# Side-chain swaps in a nanobody against acylphosphatase

A phenylalanine set between a proline and a glycine is the most distinctive residue of the site considered here, on an acylphosphatase from Pseudomonadota. It lies in a loop, and the helical parts of the site bring four arginines and a glutamate.

The target sequence is: MIEEVVVHLIVHGRVQGVGYRAFVEREATRRDLQGWVRNCADGTVEALLTGNAAVVEDMIAACRRGPFGARVDAIERAPGHASALKDRRPGQAFSVLPTI

The binder is a nanobody (VHH), which starts as: DVQLVESGGGLVQPGGSLRLSCAASGFISILDAIGWFRQAPGKEREFIGAIELSDDAIYYAISERGRFTISRDNSKNTLYLQMNSLRPEDTAVYYCAARDVSKYDLRSGGGATYWGQGTLVTVSS

Backbone model:
């Protein structure tokens, strides 16, 4: 049985202003994952990832590496809620959301 | 076993343009990214942008300014940084840097394994 999961991430480090959201959007889209990513005012990046469990694990590993200019210090990981997918922009499987 | 050599720096007036080059040589097949950083006197080194070599994706730290463009010439293993509308605050030593995925060190930030010696860009009247 293919397991579907919802995972919530908070990414710490030098992760804003370095192309991190564009990286997350591209990597999630390449894997056919649903969700969103956004910058937070405290300097972190927040993401919601929904899809096949093994694919989500691979995506989290990619988030750990990040694009060349990023320094990822830590990723807080928790179960997410499928209801948070309503925050995506209409018609998008994966969205880049405004900074909060 | 990878060497990066920057060129093209110099003195330029505000509003001017420069194109920096970074020639990569040696065992370059091990690289997964190559890009540009800069460091002004007394400041921390700043990421400008890079190319991910697996899919040629380009990421910019300062792309929202619209003044800098990264490109490369695959036939010459050369990375370029086109800088337009230069300002005095762009004065810095500009570095080419590359990442070897097999030697990636999460603690070093940005993950750069190899650095060039830098080329000075001075923007002054």
């Amino acid at each position: 049985m293919i397991e579907e999961v919802v995972v919530h991430l908070i990414v710490h480090g030098r992760v804003q202003g370095v192309g991190y959201r564009a990286f997350v959007e591209r990597e999630a889209t390449r894997r056919d994952l649903q969700g969103w990513v956004r910058n937070c005012a405290d300097g972190t990046v927040e993401a919601l990832l929904t899809g096949n469990a093994a694919v989500v694990e691979d995506m989290i590993a990619a988030c750990r590496r990040g694009p060349f200019g990023a320094r990822v210090d830590a990723i807080e990981r928790a179960p997410g809620h499928a209801s948070a997918l309503k925050d995506r922009r209409p018609g998008q499987a994966f969205s880049v959301l405004p900074t909060i | 076993d990878v060497q990066l050599v920057e060129s093209g720096g110099g003195l330029v007036q505000p509003g001017g343009s420069l194109r920096l080059s970074c020639a990569a040589s040696g065992f370059i097949s091990i690289l997964d990214a190559i890009g540009w950083f800069r460091q002004a006197p007394g400041k921390e080194r700043e990421f400008i942008g890079a190319i991910e070599l697996s899919d040629d994706a380009i990421y910019y730290a300062i792309s929202e300014r619209g003044r800098f463009t990264i490109s490369r010439d695959n036939s010459k293993n050369t990375l370029y940084l086109q800088m337009n509308s230069l300002r005095p605050e762009d004065t810095a030593v500009y570095y080419c840097a590359a990442r070897d995925v097999s030697k990636y060190d999460l603690r070093s930030g940005g993950g750069a394994t190899y650095w060039g010696q830098g080329t000075l860009v001075t923007v002054s009247s």

Residues are numbered sequentially along each chain, without an antibody numbering scheme, making the target's loop phenylalanine F68. All structures and changes in binding are predictions from a computational model, and none is measured. Each mutant carries one or more swaps in the nanobody and is compared with the baseline, the best design up to that point. The first baseline is the starting design, which cannot be placed on the target with confidence.

(1) The mutant combines A33S in CDR1 with K103L and G111P in CDR3, and the predicted effect is positive. A credible complex emerges, with binder S33 resting against target F68. Neither L103 nor P111 holds a lasting contact with the target, although they may influence the shape of CDR3. This comparison cannot divide the credit, and all three swaps enter the baseline.

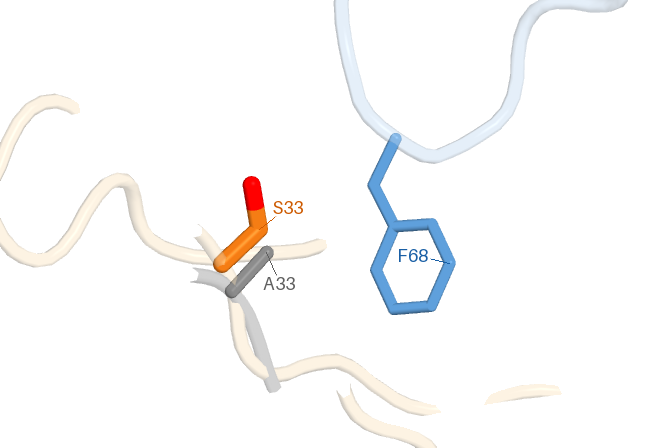
A33S beside target F68, with the old side chain in gray, the new one in orange and the target residue in blue. Dashes in these pictures mark polar contacts in a single prediction; the description keeps to bonds found in a majority of the models.

(2) For E52F in CDR2, the predicted effect is negative. The glutamate only grazes target P67, whereas the phenylalanine lies against both P67 and F23 of the target. The added nonpolar contact does not explain the loss, though the position may prefer a smaller or acidic side chain. E52 stays.

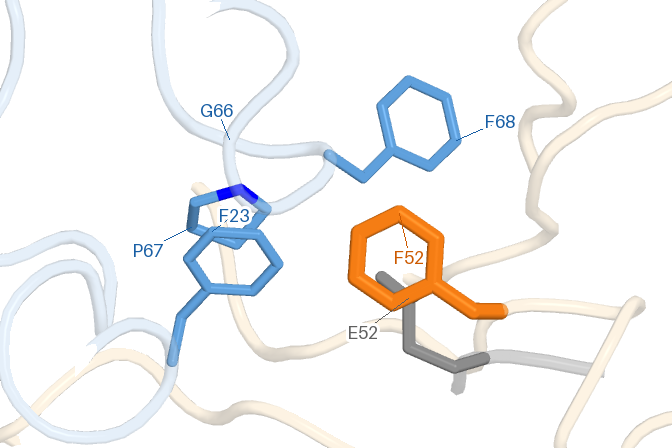
E52F with target F23, G66, P67 and F68.

(3) D55Y, also in CDR2, has a negative predicted effect. The aspartate forms salt bridges with target R26 and R30, despite lying near the like-charged target E27. Tyrosine leans on R30 and hydrogen-bonds to it, but has no charge and no contact with R26. This appears a poor exchange for two ion pairs, and D55 is retained.

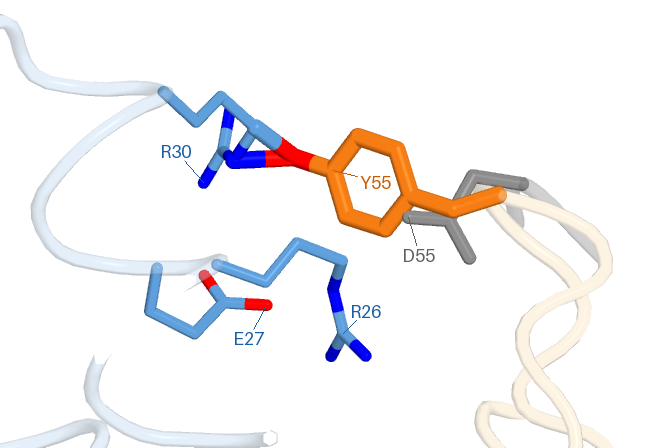
D55Y with target R26, E27 and R30.

(4) With S33M in CDR1, the predicted effect is strongly negative. The serine sits directly against target F68, and with methionine the nanobody no longer has a reliable placement. A plausible reading is that the long side chain takes up room needed by the ring. The baseline is unchanged.

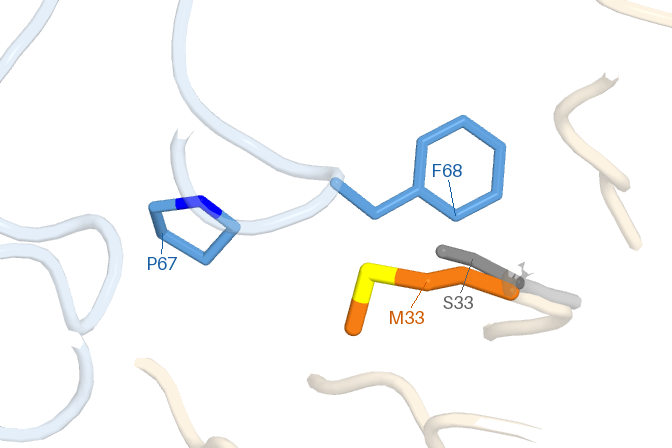
S33M next to target P67 and F68.

(5) The swap G35Y in CDR1 gives a strongly negative predicted effect. Glycine lies just within reach of target F68, while the tyrosine mutant yields no trustworthy complex. Because glycine has no side chain, it may leave a hollow for the target's ring that tyrosine would fill. G35 is kept.

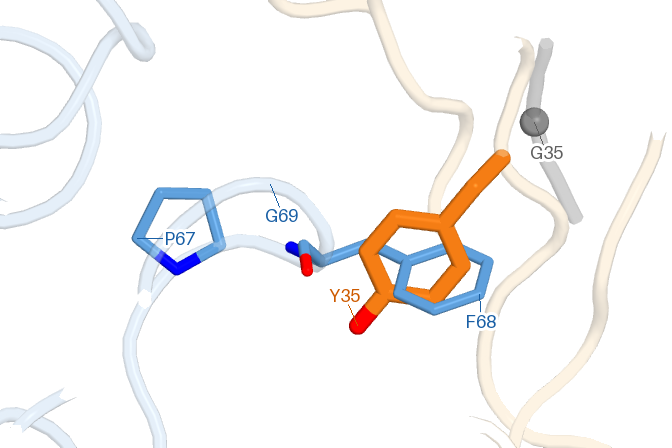
G35Y laid onto the baseline pose, with target P67, F68 and G69.

(6) G35R is paired with R99K in CDR3, and the predicted effect is strongly negative. In the baseline, binder R99 hydrogen-bonds to the backbone of target R65 and G66 and lies along target F68. The mutant cannot be positioned reliably and is dropped. Lysine keeps the charge but lacks arginine's flat array of hydrogen-bond donors, and arginine at position 35 adds bulk and charge beside F68. Either could be responsible.

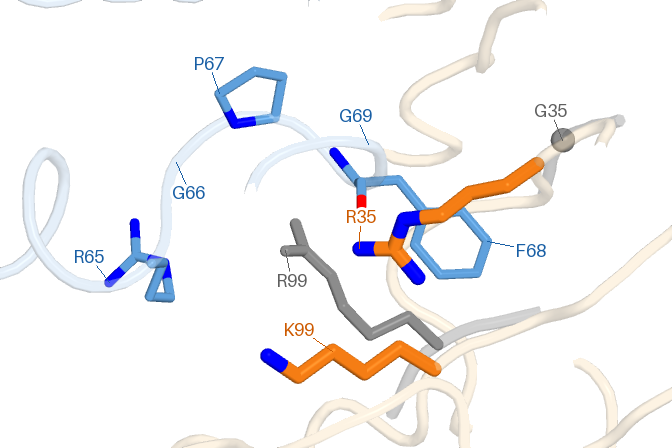
R99K and G35R laid onto the baseline pose, with target R65, G66, P67, F68 and G69.

(7) Combining G35F with D55E has a strongly negative predicted effect. The baseline's light touch between binder G35 and target F68, and its salt bridges from binder D55, give way to an uncertain arrangement, and neither swap is kept. The two are not separated here, but every large residue tried at position 35 has accompanied the same failure, which suggests crowding.

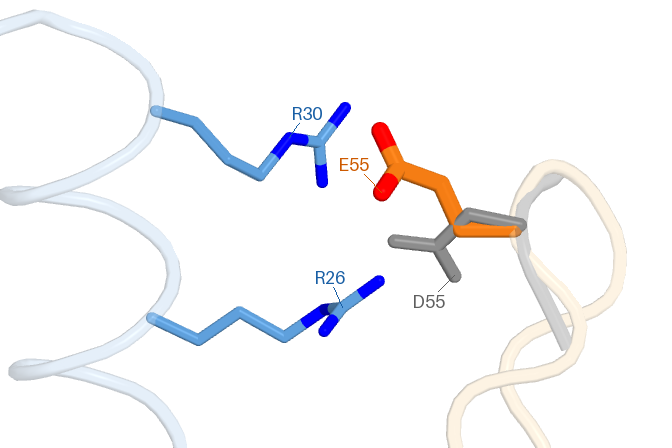
D55E laid onto the baseline pose, with target R26 and R30.

(8) For V101W in CDR3, the predicted effect is positive. Valine and tryptophan both rest on target R65, so the partner is the same. The broad indole ring can cover more of an arginine and may interact favorably with its positive charge, a reasonable but unproven source of the gain. W101 joins the baseline.

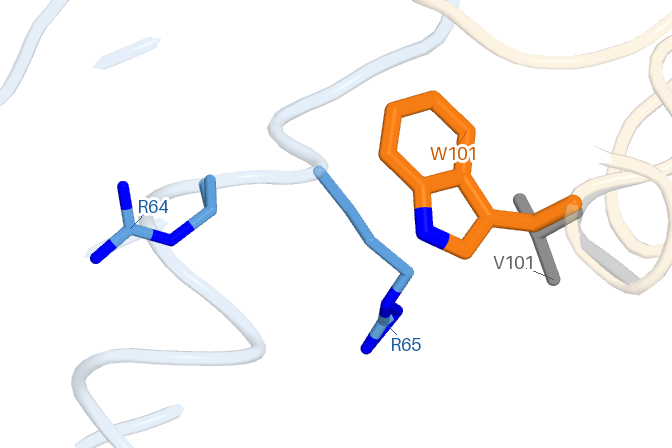
V101W beside target R64 and R65.

(9) D55L produces a negative predicted effect. Leucine touches target R30 but cannot form the salt bridges that aspartate makes with target R26 and R30. It also removes the charge near target E27, so the attraction to the arginines seems to outweigh that repulsion. The baseline keeps its aspartate.

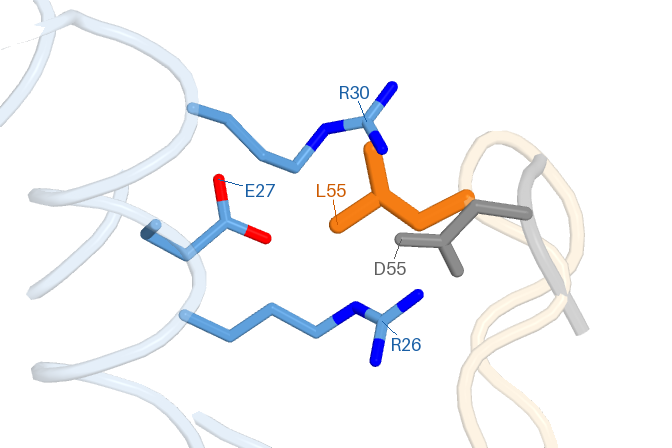
D55L among target R26, E27 and R30.

(10) The mutant carries E52A and Y59I in CDR2 together with R99Y, and its predicted effect is strongly negative. In the baseline, binder E52 only skims the target, but Y59 covers target A22, F23 and P67, and binder R99 holds the backbone of target R65 and G66. No dependable complex remains after the swaps. Losing either of the two well-connected side chains could account for this, and all three swaps are discarded.

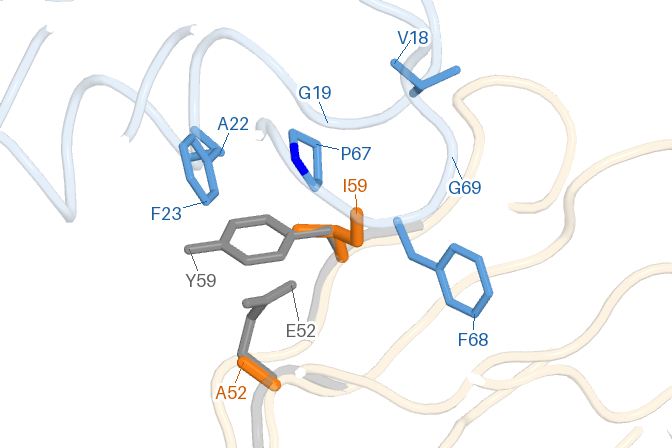
Y59I and E52A laid onto the baseline pose, with target residues including A22, F23, P67 and F68.

(11) When D55E is made alone, the predicted effect is negative. Glutamate lies against target R30 and keeps that salt bridge, but loses the one to target R26. Tyrosine and leucine also lose R26, which suggests that aspartate's shorter reach matters along with its charge, and D55 stays. Although the baseline differs, the milder loss here also points to G35F as the main problem in mutant 7.

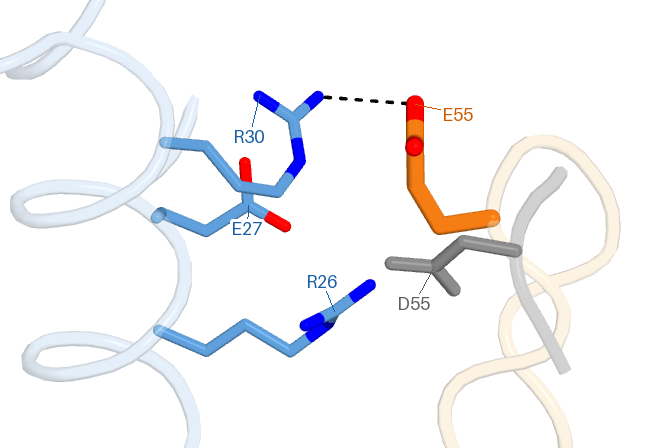
D55E with target R26, E27 and R30.

(12) I34L in CDR1 and Y59A together have a strongly negative predicted effect. Binder position 34 is at the margin of target F68 with either side chain. Alanine at position 59, however, gives up the tyrosine's packing against target A22, F23 and P67, leaving only faint contact with target V18 and P67. The missing ring is the likelier cause, though it is not tested alone. Neither swap is adopted.

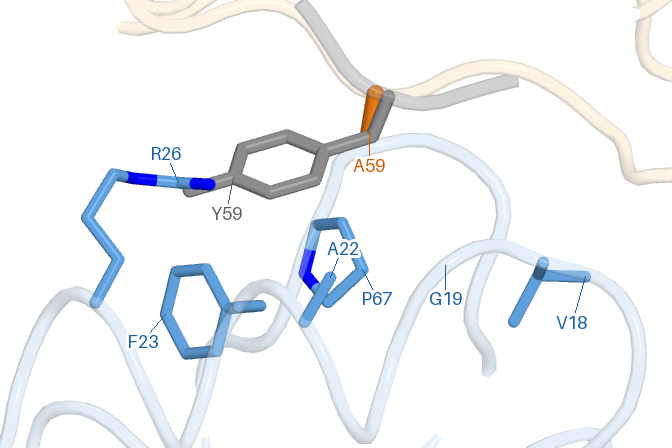
Y59A with target V18, G19, A22, F23, R26 and P67.

(13) With L106E and T113V, both in CDR3, the predicted effect is positive. Position 106 has no consistent partner before or after. Position 113 meets target F68 in both designs, and valine replaces threonine's hydroxyl with a methyl group that may better suit the ring. Elsewhere, binder D32 and E52 gain salt bridges to target R65, which also comes close to the like charge of binder R99. The gain could arise from either swap or from this rearrangement, and both swaps pass into the baseline.

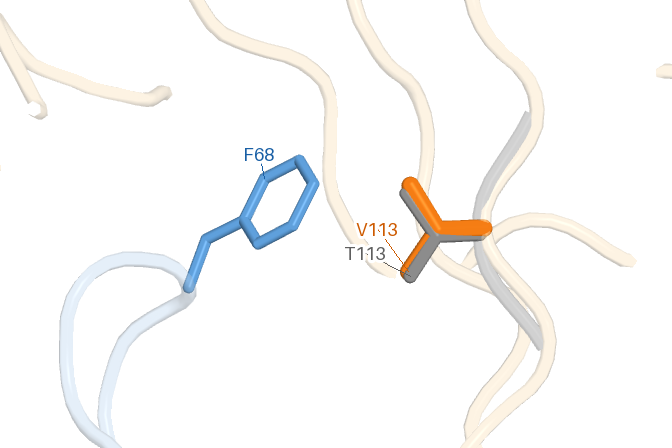
T113V beside target F68.

(14) I34M is combined with the CDR3 swaps W101P and S102G, for a negative predicted effect. Methionine, like isoleucine, scarcely reaches target F68, and position 102 has no stable contact in either form. The visible difference is that proline loses the tryptophan's contact with target R65. Proline and glycine may also alter the loop's shape, so the cause remains open. The baseline stands.

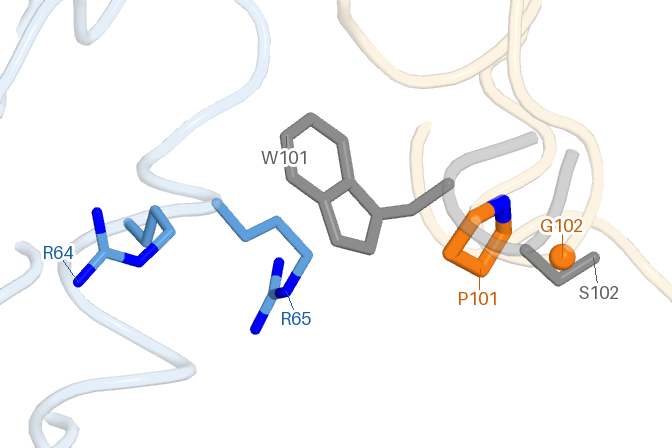
W101P and S102G near target R64 and R65.

(15) The predicted effect of W101I with R107D, both in CDR3, is negative. Isoleucine still meets target R65, and position 107 makes no persistent contact with either charge. However, binder D32 loses its salt bridge to R65, and binder R99 loses its hydrogen bond to that residue's backbone. A smaller side chain at 101 may support R65 less well, though the charge reversal could contribute. Both swaps are set aside.

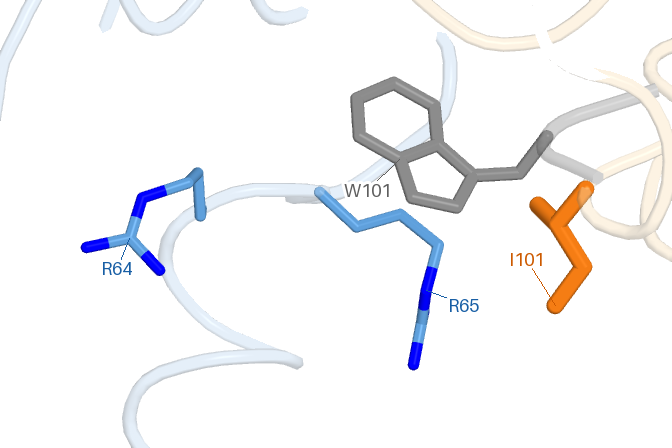
W101I beside target R64 and R65.

(16) S33N and Y59Q jointly give a strongly negative predicted effect. Asparagine remains against target F68, but places a larger polar group there. Glutamine retains the tyrosine's contacts with target F23 and P67 while losing those with G19 and A22, and the bridge from binder D32 to target R65 also disappears. Crowding at position 33 and reduced coverage at 59 are both plausible causes. The mutant is not carried forward.

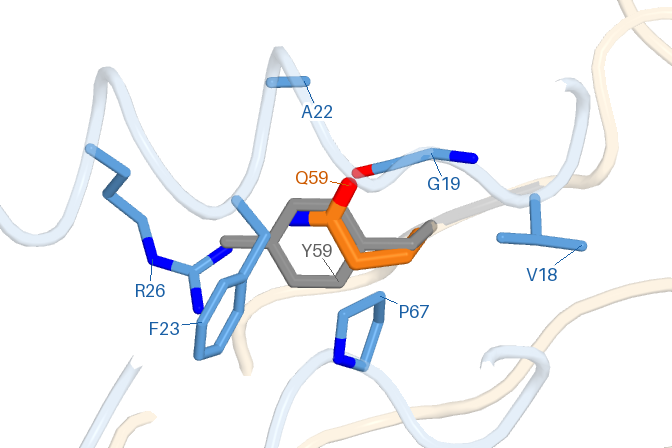
Y59Q with target V18, G19, A22, F23, R26 and P67.

(17) For E52D, the predicted effect is roughly neutral. The shorter acid preserves the salt bridge with target R65, although it now sits near the negative charge of target E27. Binder D32 loses its own bridge to R65 at no evident net cost, so that loss alone is a weak explanation for other mutants. The baseline keeps E52.

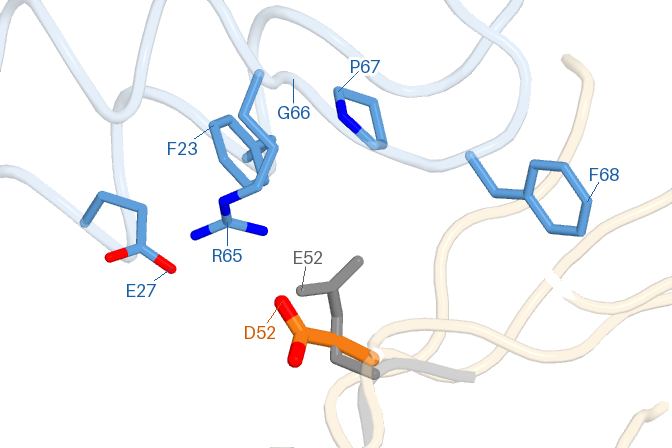
E52D with target F23, E27, R65, G66, P67 and F68.

(18) The mutant joins S33A to W101I and R107D, and the predicted effect is strongly negative. Alanine still touches target F68, isoleucine still touches target R65, position 107 remains without a regular partner, and the bridge from binder D32 is lost. Mutant 15 differs only in keeping S33 and suffers less, so the serine hydroxyl appears to matter, at least in this background. The contacts do not show why. None of the swaps is kept.

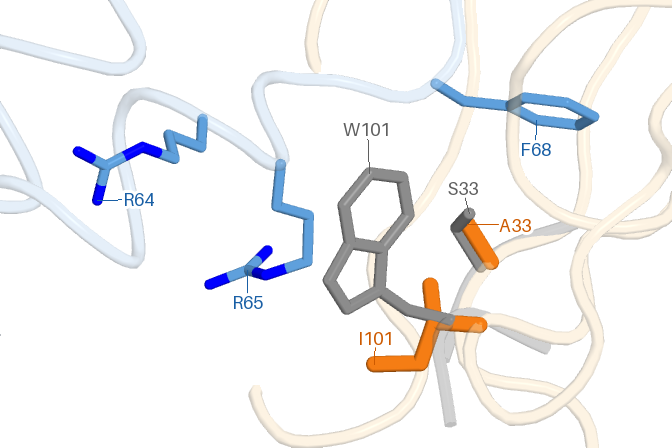
W101I and S33A with target R64, R65 and F68.

(19) W101S has a negative predicted effect. Serine maintains contact with target R65 but offers far less surface than tryptophan, and binder D32 again loses its salt bridge. Together with the comparison against valine, this single swap supports the inference that a large aromatic face suits R65. W101 remains.

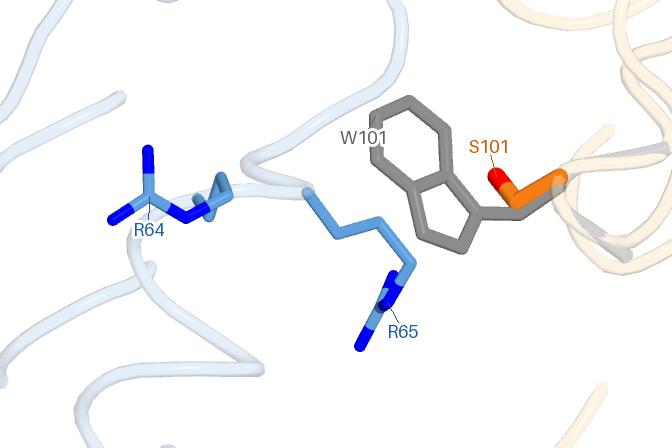
W101S beside target R64 and R65.

The best design overall is mutant 13, which carries A33S, V101W, K103L, L106E, G111P and T113V. Its predicted binding is far better than that of the starting design, and its interface is modelled with moderate confidence.

Its sequence is: DVQLVESGGGLVQPGGSLRLSCAASGFISILDSIGWFRQAPGKEREFIGAIELSDDAIYYAISERGRFTISRDNSKNTLYLQMNSLRPEDTAVYYCAARDWSLYDERSGGPAVYWGQGTLVTVSS

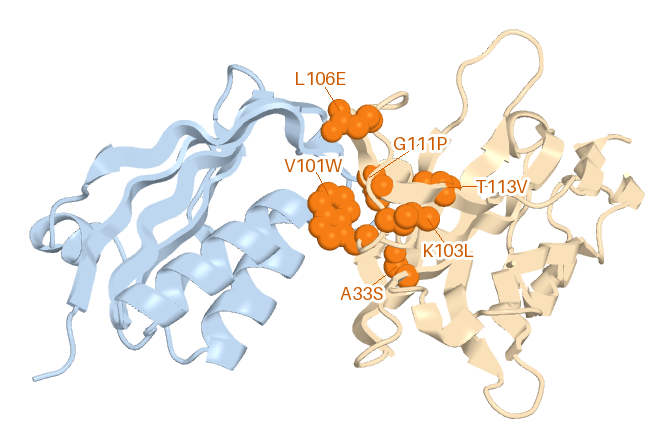
The whole final complex, with the target in pale blue, the binder in pale orange and the side chains that differ from the start as orange spheres.

The predictions favor a binder that surrounds target F68 with a close-fitting, largely nonpolar pocket. Here the lining comes from binder S33, A50, A97, R99 and V113, together with framework F37 and F47. Serine is preferred at 33 and glycine at 35, probably in part because they leave room for the ring. Valine at 113 and arginine at 99, which also hydrogen-bonds to the target backbone, belong to the favored design, but both positions are changed only alongside others.

Around this pocket, the predictions favor tryptophan at binder position 101 against target R65, with an acid of either length at 52 to pair with the same arginine. Binder position 55 does best as aspartate, the only residue tried that bridges to target R26. Tyrosine at binder position 59 spans target G19, A22, F23 and P67, and every mutant replacing it fares much worse, though each carries other swaps. Binder I62 adds a backbone hydrogen bond to target G17, whose importance is untested.

The changes to avoid, on these predictions, are bulk at binder positions 33 and 35, loss of the rings at 59 and 101, and replacement of the acids at 52 and 55 by aromatic or hydrophobic side chains, even when these make new contacts.